Interviewer: A lysine in one of the target's loops meets several binder residues at once. The target is the tRNA-binding domain of Protochlamydia amoebophila methionine--tRNA ligase, facing an 82-residue minibinder.

Target: DFRKLDLRVGKIIQANPVPKSKKLFQLLVDIGIEKRIVVAGVAEFYKVEDLIGKNVVVVANLKPANLMGVTSQGMLLAAKGEGNLKLISIEDVAPGSLVS

Starting binder: MTEKEKVILLIRESLDLIENDAPGAEEKVQKRHDEIFAIVDGSDEKDLEAVFFKLIKVGHIDVAKNKQEYLDGLREILSALQ

Computed backbone of the complex, before any changes:
Amino acid sequence: DFRKLDLRVGKIIQANPVPKSKKLFQLLVDIGIEKRIVVAGVAEFYKVEDLIGKNVVVVANLKPANLMGVTSQGMLLAAKGEGNLKLISIEDVAPGSLVS
Amino acid sequence: MTEKEKVILLIRESLDLIENDAPGAEEKVQKRHDEIFAIVDGSDEKDLEAVFFKLIKVGHIDVAKNKQEYLDGLREILSALQ
């Protein structure tokens, strides 16, 4: 049910590999009213420098998940194809803006 | 036991724990999710890579409030592996 999702613009301000993981980044994401730790499975598709400053779409109303020892406070939206992944990204929109 | 067979076993055990409302199920399921993630993260097998994001999504489901959604999510992963 789409109406139950709280989708917000978030700006990635830090990105680090998750220890012991080949596929996960731990991201610090500014969603306007706060900064959140989001764990995302994008390390095979993006370098840290490609992520910093990127505006992404965050699912902001999820129960936190423990993923390989890191608590994640949301998820990022991505489009996935055969062997490829692209984060859904937006320009010229303030962190925290509602997506609908 | 192959990595895929181990993941399938861990998912089935998690389903059983939740379906039967086992004592300590939340903690027991988290341990199994940790093990599944370690296997999937370390694997180059296409079947396991294909379910990776589904596993992340399931990890965010509040089992106490959304039990059926959680069970459905795990069953979807099983279907993708079989």
């Amino acid at each position: 049910d789409f109406r139950k999702l709280d989708l917000r613009v978030g700006k990635i301000i830090q990105a680090n590999p998750v220890p012991k993981s080949k596929k996960l980044f731990q991201l610090l994401v500014d969603i306007g009213i706060e900064k959140r730790i989001v764990v995302a499975g994008v390390a095979e598709f993006y370098k840290v420098e490609d992520l910093i400053g990127k505006n992404v779409v965050v699912v902001a109303n999820l129960k936190p998940a423990n993923l390989m020892g890191v608590t994640s406070q949301g998820m990022l939206l991505a489009a996935k194809g055969e062997g490829n992944l692209k984060l859904i990204s937006i320009e010229d929109v303030a962190p925290g803006s509602l997506v609908s | 036991m192959t990595e895929k067979e181990k993941v399938i076993l861990l998912i089935r055990e998690s389903l059983d724990l939740i379906e039967n409302d086992a004592p300590g199920a939340e903690e027991k399921v988290q341990k199994r999710h940790d093990e599944i993630f370690a296997i999937v993260d370390g694997s180059d097998e296409k079947d396991l890579e294909a379910v990776f994001f589904k596993l992340i999504k399931v990890g965010h489901i509040d089992v106490a409030k959304n039990k059926q959604e959680y069970l459905d999510g795990l069953r979807e992963i099983l279907s993708a592996l079989q």

How do they fit together?

Designer: Every structure and binding effect here comes from computer prediction, not measurement. That lysine is target K23, contacted by binder V40, D41, S43 and F52. Binder F37 and I56 lie against target L67, and binder H60 sits among target L62, A65, S72, G74 and M75.

Interviewer: If we make F37Q/D41V/F52L/H60Q, do we lose predicted affinity?

Designer: Yes, it falls sharply, and no reliable pose emerges. Two aromatic contacts, D41's hydrogen bonds around target S21 and H60's pocket are altered together, so none can be blamed alone.

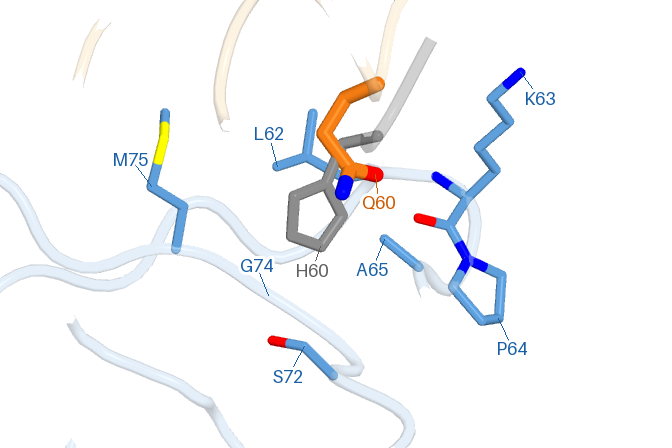
H60Q near target L62, A65, S72 and M75, with the old side chain gray, the new orange and target residues blue. In every panel, a dashed line is a polar contact in that particular model; only those that persist from model to model count as bonds in the text.

Interviewer: Would swapping the starting template for Q30R/D41E/F52Y/F53Q improve our hit?

Designer: No, a lateral move is predicted. Binder E41 keeps the hydrogen bond to target S21. R30 loses the bond to target N66's backbone, Y52 leaves target L24, and Q53 hydrogen-bonds to target G41's backbone where phenylalanine packed.

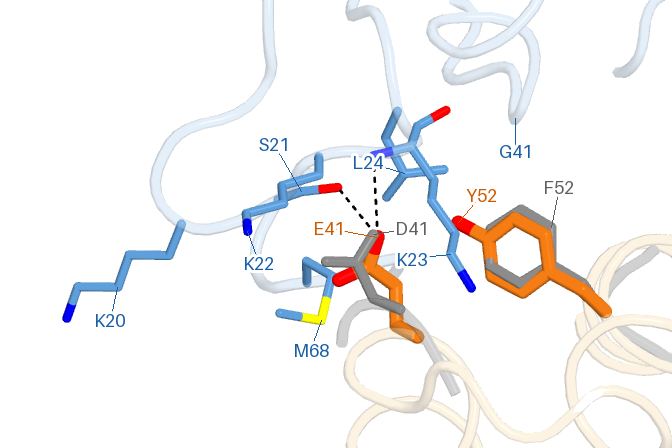
D41E and F52Y beside target S21, K23 and L24.

Interviewer: Would D34S/F37I/S43G/K57N strengthen the modelled grip?

Designer: No, it weakens. Binder I37 holds target L67 but loses M68, perhaps through shorter reach. G43 retains its backbone bond to target K23, N57 meets target M75, and S34 remains peripheral.

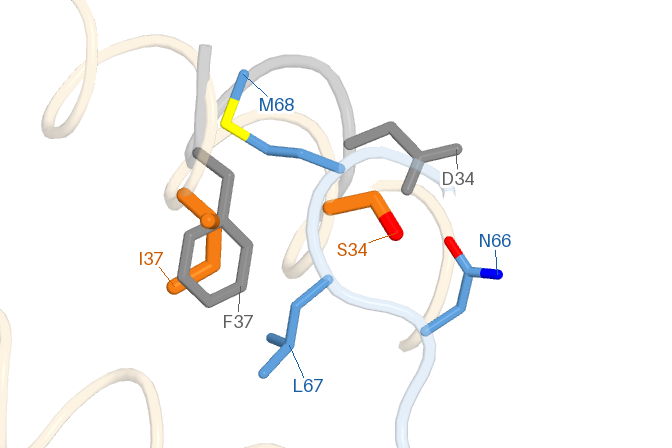
F37I and D34S near target N66, L67 and M68.

Interviewer: With D34S/D41P/F53M, do we lose affinity?

Designer: Yes, heavily, by prediction, and the pose becomes uncertain. Proline cannot supply D41's side-chain hydrogen bonds and may distort helix 2, though it is not tested alone.

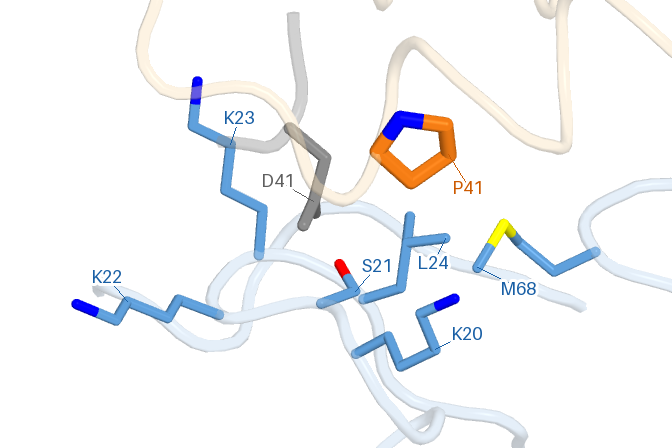
D41P beside target S21, K22 and K23.

Interviewer: Would the F37M/N66Y candidate improve on the template?

Designer: Yes, an improvement is predicted, and it becomes the template. Binder M37, flexible and nonpolar, preserves packing on target L67 and M68. Binder Y66 reaches target R3, where asparagine had no lasting contact. Either change could be responsible.

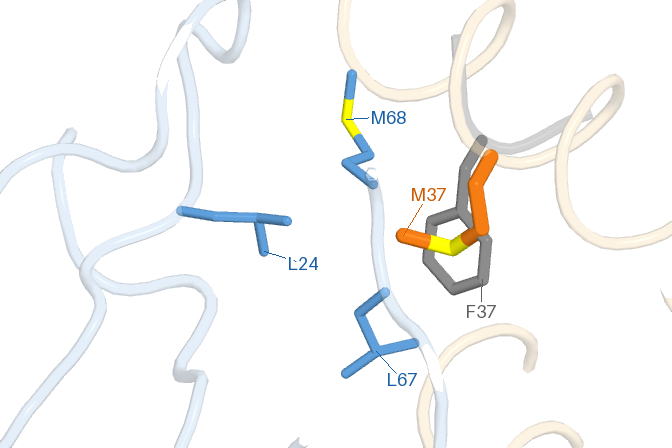
F37M among target L24, L67 and M68.

Interviewer: Would F52K/I56K tighten the grip?

Designer: No, it is predicted to weaken greatly, with no dependable pose. Binder F52 lay against target K23, L24 and G41, and I56 grazed L24 and L67. Positive charges probably suit neither those leucines nor the neighbouring lysine.

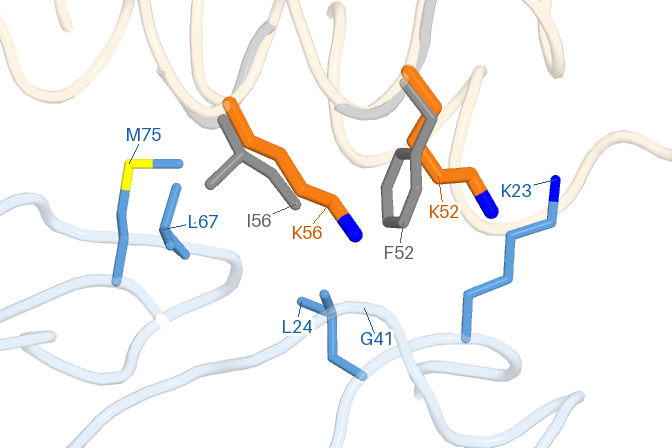
F52K and I56K, overlaid on the earlier pose, near target K23, L24 and L67.

Interviewer: If we make E49L/F52Q/E69A, do we lose affinity?

Designer: Yes, predicted affinity falls. Binder salt bridges from E49 to target K23 and E69 to target R3 disappear. L49 and Q52 still touch K23, but position 52 lets go of target L24 and G41.

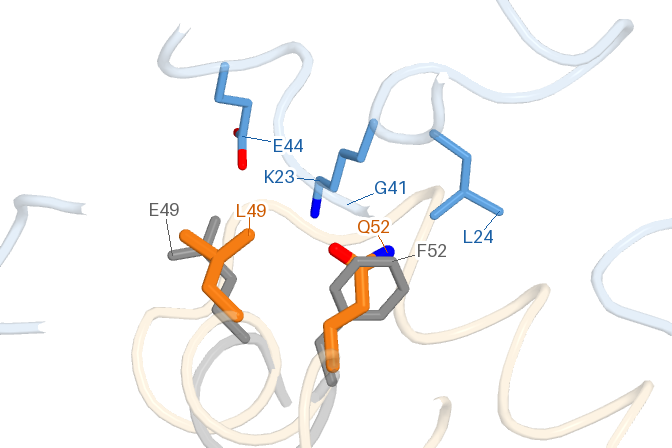
F52Q and E49L near target K23, L24, G41 and E44.

Interviewer: Would switching to E49Y/E69D improve our hit?

Designer: No, it is computed as a sideways step. The same salt bridges go, while binder Y49 packs against target K23 and F45. Those bridges seem replaceable, which casts suspicion on F52Q in the previous candidate.

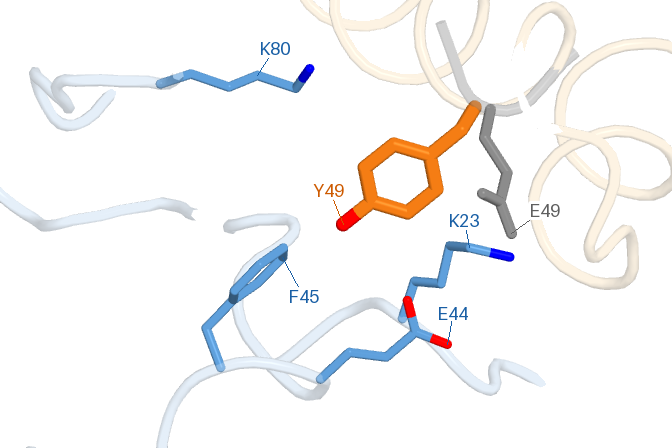
E49Y near target K23, E44 and F45.

Interviewer: Would D34R/E49D/I61A/D62G strengthen the hold?

Designer: No, the modelled hold is much weaker. Binder D49 keeps both the bridge to target K23 and the awkward proximity to negatively charged target E44. G62 loses target K63, while R34 and A61 stay marginal. These contacts hardly explain so large a drop.

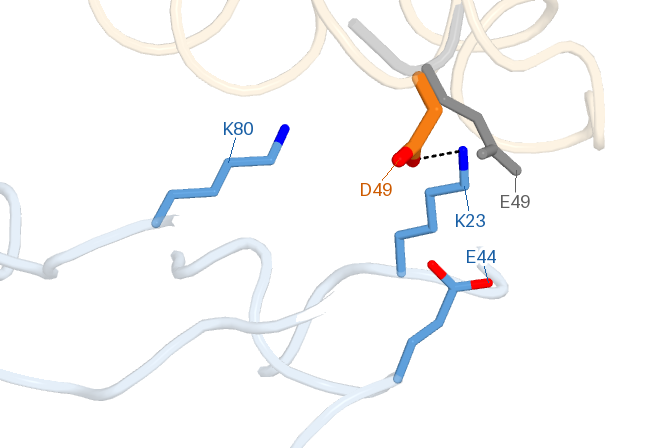
E49D near target K23, E44 and K80.

Interviewer: Does D34N/K57F/H60M/E69Y cost us affinity?

Designer: Yes, a great deal, as predicted. Binder F57 and Y69 gain packing on target F2, but Y69 forfeits the bridge to target R3. M60 occupies the histidine's pocket without its side-chain hydrogen bond to target K63's backbone. That pocket may need a polar group, which extra nonpolar contact cannot replace.

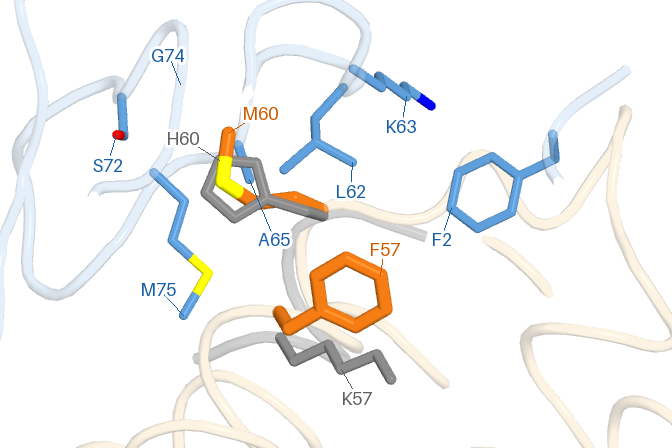
H60M and K57F near target F2, L62, K63 and M75.

Interviewer: Would replacing the template with I11L/F53S/K57A/K67P improve our hit?

Designer: Yes, the prediction improves, and all four changes carry forward. Binder S53 gives up packing on target G41 and L85 and only brushes K80, while A57 still meets target M75. Binder L11 and P67 lie off the interface. The contacts don't explain the gain, but the ring at 53 appears dispensable.

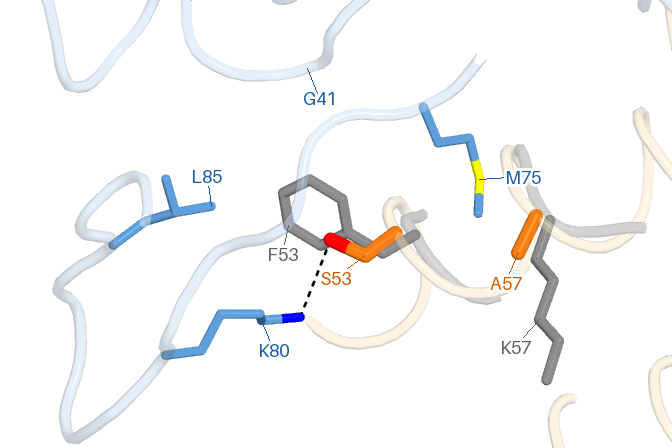
F53S and K57A near target G41, M75, K80 and L85.

Interviewer: Would V40Q/D41E/F52I firm up the grip?

Designer: No, it is predicted to loosen severely. Binder Q40 adds packing on target K23, but E41 loses its bond to that lysine's backbone, I52 loses target G41, and E49's bridge breaks. D41E was tolerated earlier, so its company may matter.

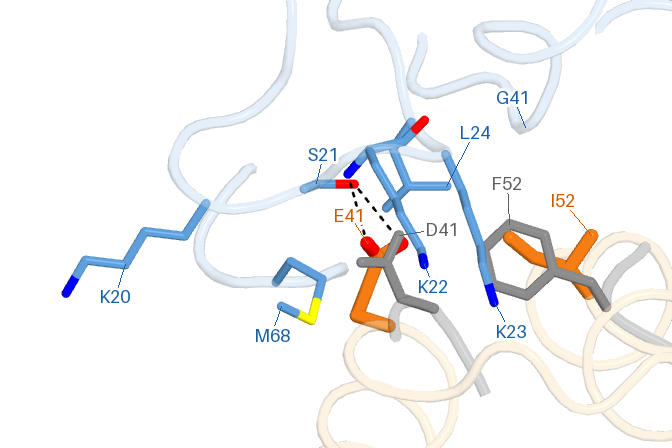
D41E and F52I near target S21, K23, L24 and G41.

Interviewer: If we make F52A/S53N/D62E, do we lose affinity?

Designer: Yes, the computed loss is large. Binder A52 no longer reaches target K23, L24 or G41, probably leaving a gap. N53 only skims the surface, and E62 still rests on target K63.

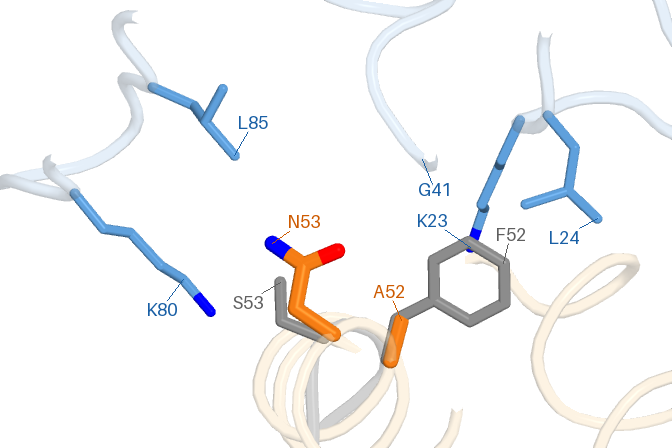
F52A and S53N near target K23, L24, G41 and K80.

Interviewer: Would H33M/S43F/I56G/E69R make a better template?

Designer: No, a setback is predicted. Binder F43 adds nothing beyond the existing backbone bond to target K23, and R69 loses the bridge to target R3. M33 and M37 both leave target L67, while G56 has no side chain to offer it, so that leucine may be poorly covered.

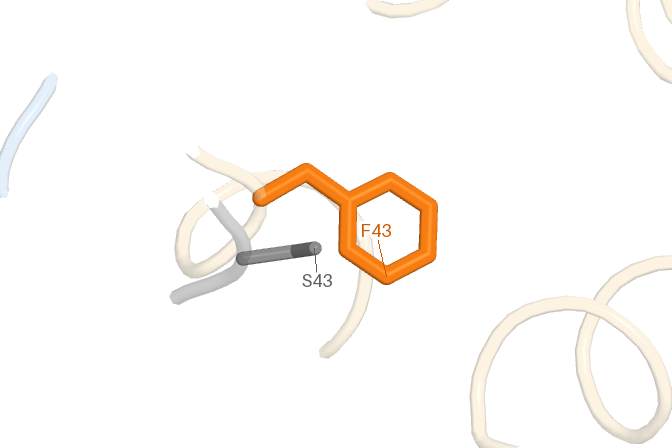
S43F, with no target residue near enough to draw.

Interviewer: Would V40D/E49R strengthen the grip?

Designer: No, the modelled grip weakens drastically. Binder D40 forms a salt bridge with target K22 but loses the backbone bond to K23. R49 turns to target G83, possibly repelled by K23, and binder D41 loses target S21. The new bridge seems poor compensation for disturbing this loop.

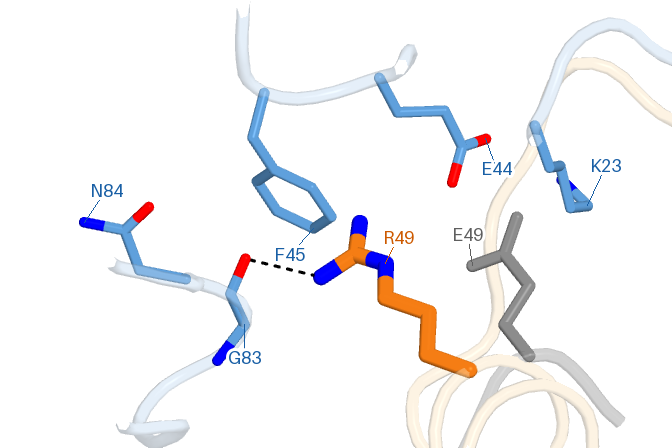
E49R near target K23, E44 and G83.

Interviewer: With I61V/E69D, do we lose affinity?

Designer: No, predicted affinity is kept, and the template stays. Binder V61 grazes target K63 as isoleucine did. The shorter D69 loses target R3, again suggesting that bridge is optional.

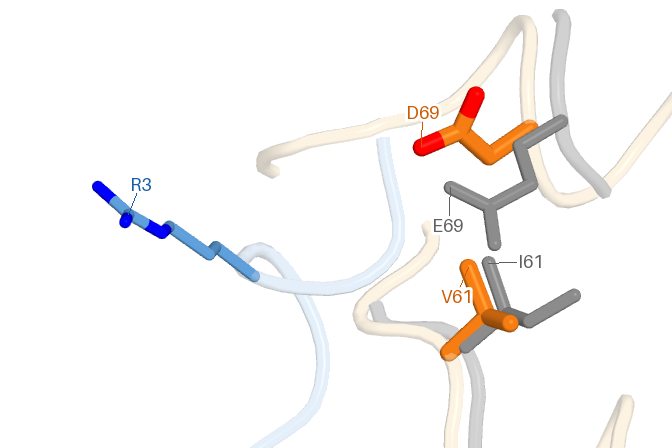
E69D and I61V, with target R3.

Interviewer: Would moving to L15I/E49S/F52L improve our hit?

Designer: Yes, an improvement is predicted, giving a new template. Binder S49 hydrogen-bonds to target K23 without placing a negative charge beside target E44. L52 keeps phenylalanine's partners, target K23, L24 and G41, while I15 is away from the interface. Credit cannot be divided, but leucine evidently fits, so the first candidate's collapse probably involved its other changes.

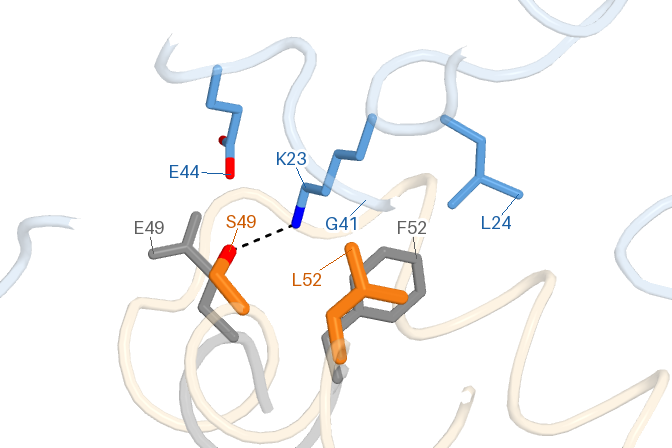
F52L and E49S near target K23, L24, G41 and E44.

Interviewer: Which design comes out best overall?

Designer: That one, combining F37M/N66Y, I11L/F53S/K57A/K67P and L15I/E49S/F52L. Its predicted binding is far better than the start's, with a confidently modelled interface.

Final binder: MTEKEKVILLLRESIDLIENDAPGAEEKVQKRHDEIMAIVDGSDEKDLSAVLSKLIAVGHIDVAKYPQEYLDGLREILSALQ

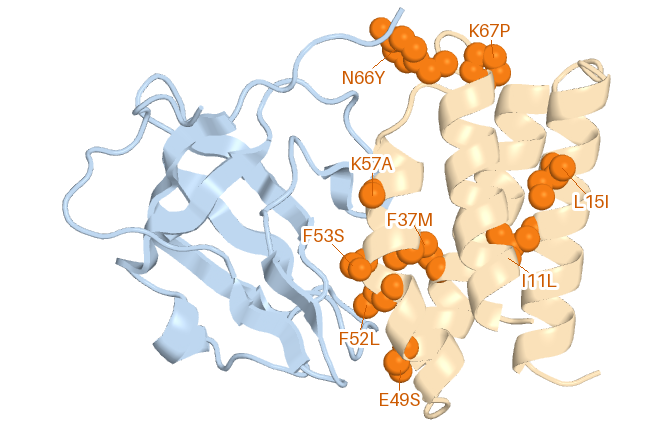
The final complex, target pale blue and binder pale orange, with side chains that differ from the start as orange spheres.

Interviewer: What does this target want from a binder?

Designer: The predictions favor hydrogen bonds to the target's S21 to K23 loop, from binder D41's carboxylate, the backbone at 40 and 43, and a neutral serine at 49. They favor nonpolar binder M37, L52 and I56 over target L24, L67 and M68, with D62 against target K63. Binder H60 suits its pocket by both packing and hydrogen-bonding. Small residues suffice at binder 53 and 57, with S53 bonding to target K80 in the final model.

Changes come in groups, so the cautions are inferences. The predictions disfavor positive charge at binder 49, 52 or 56, alanine at 52, valine or proline at 41, replacing H60, and gaining peripheral contacts at the expense of the hydrogen bonds around target K23.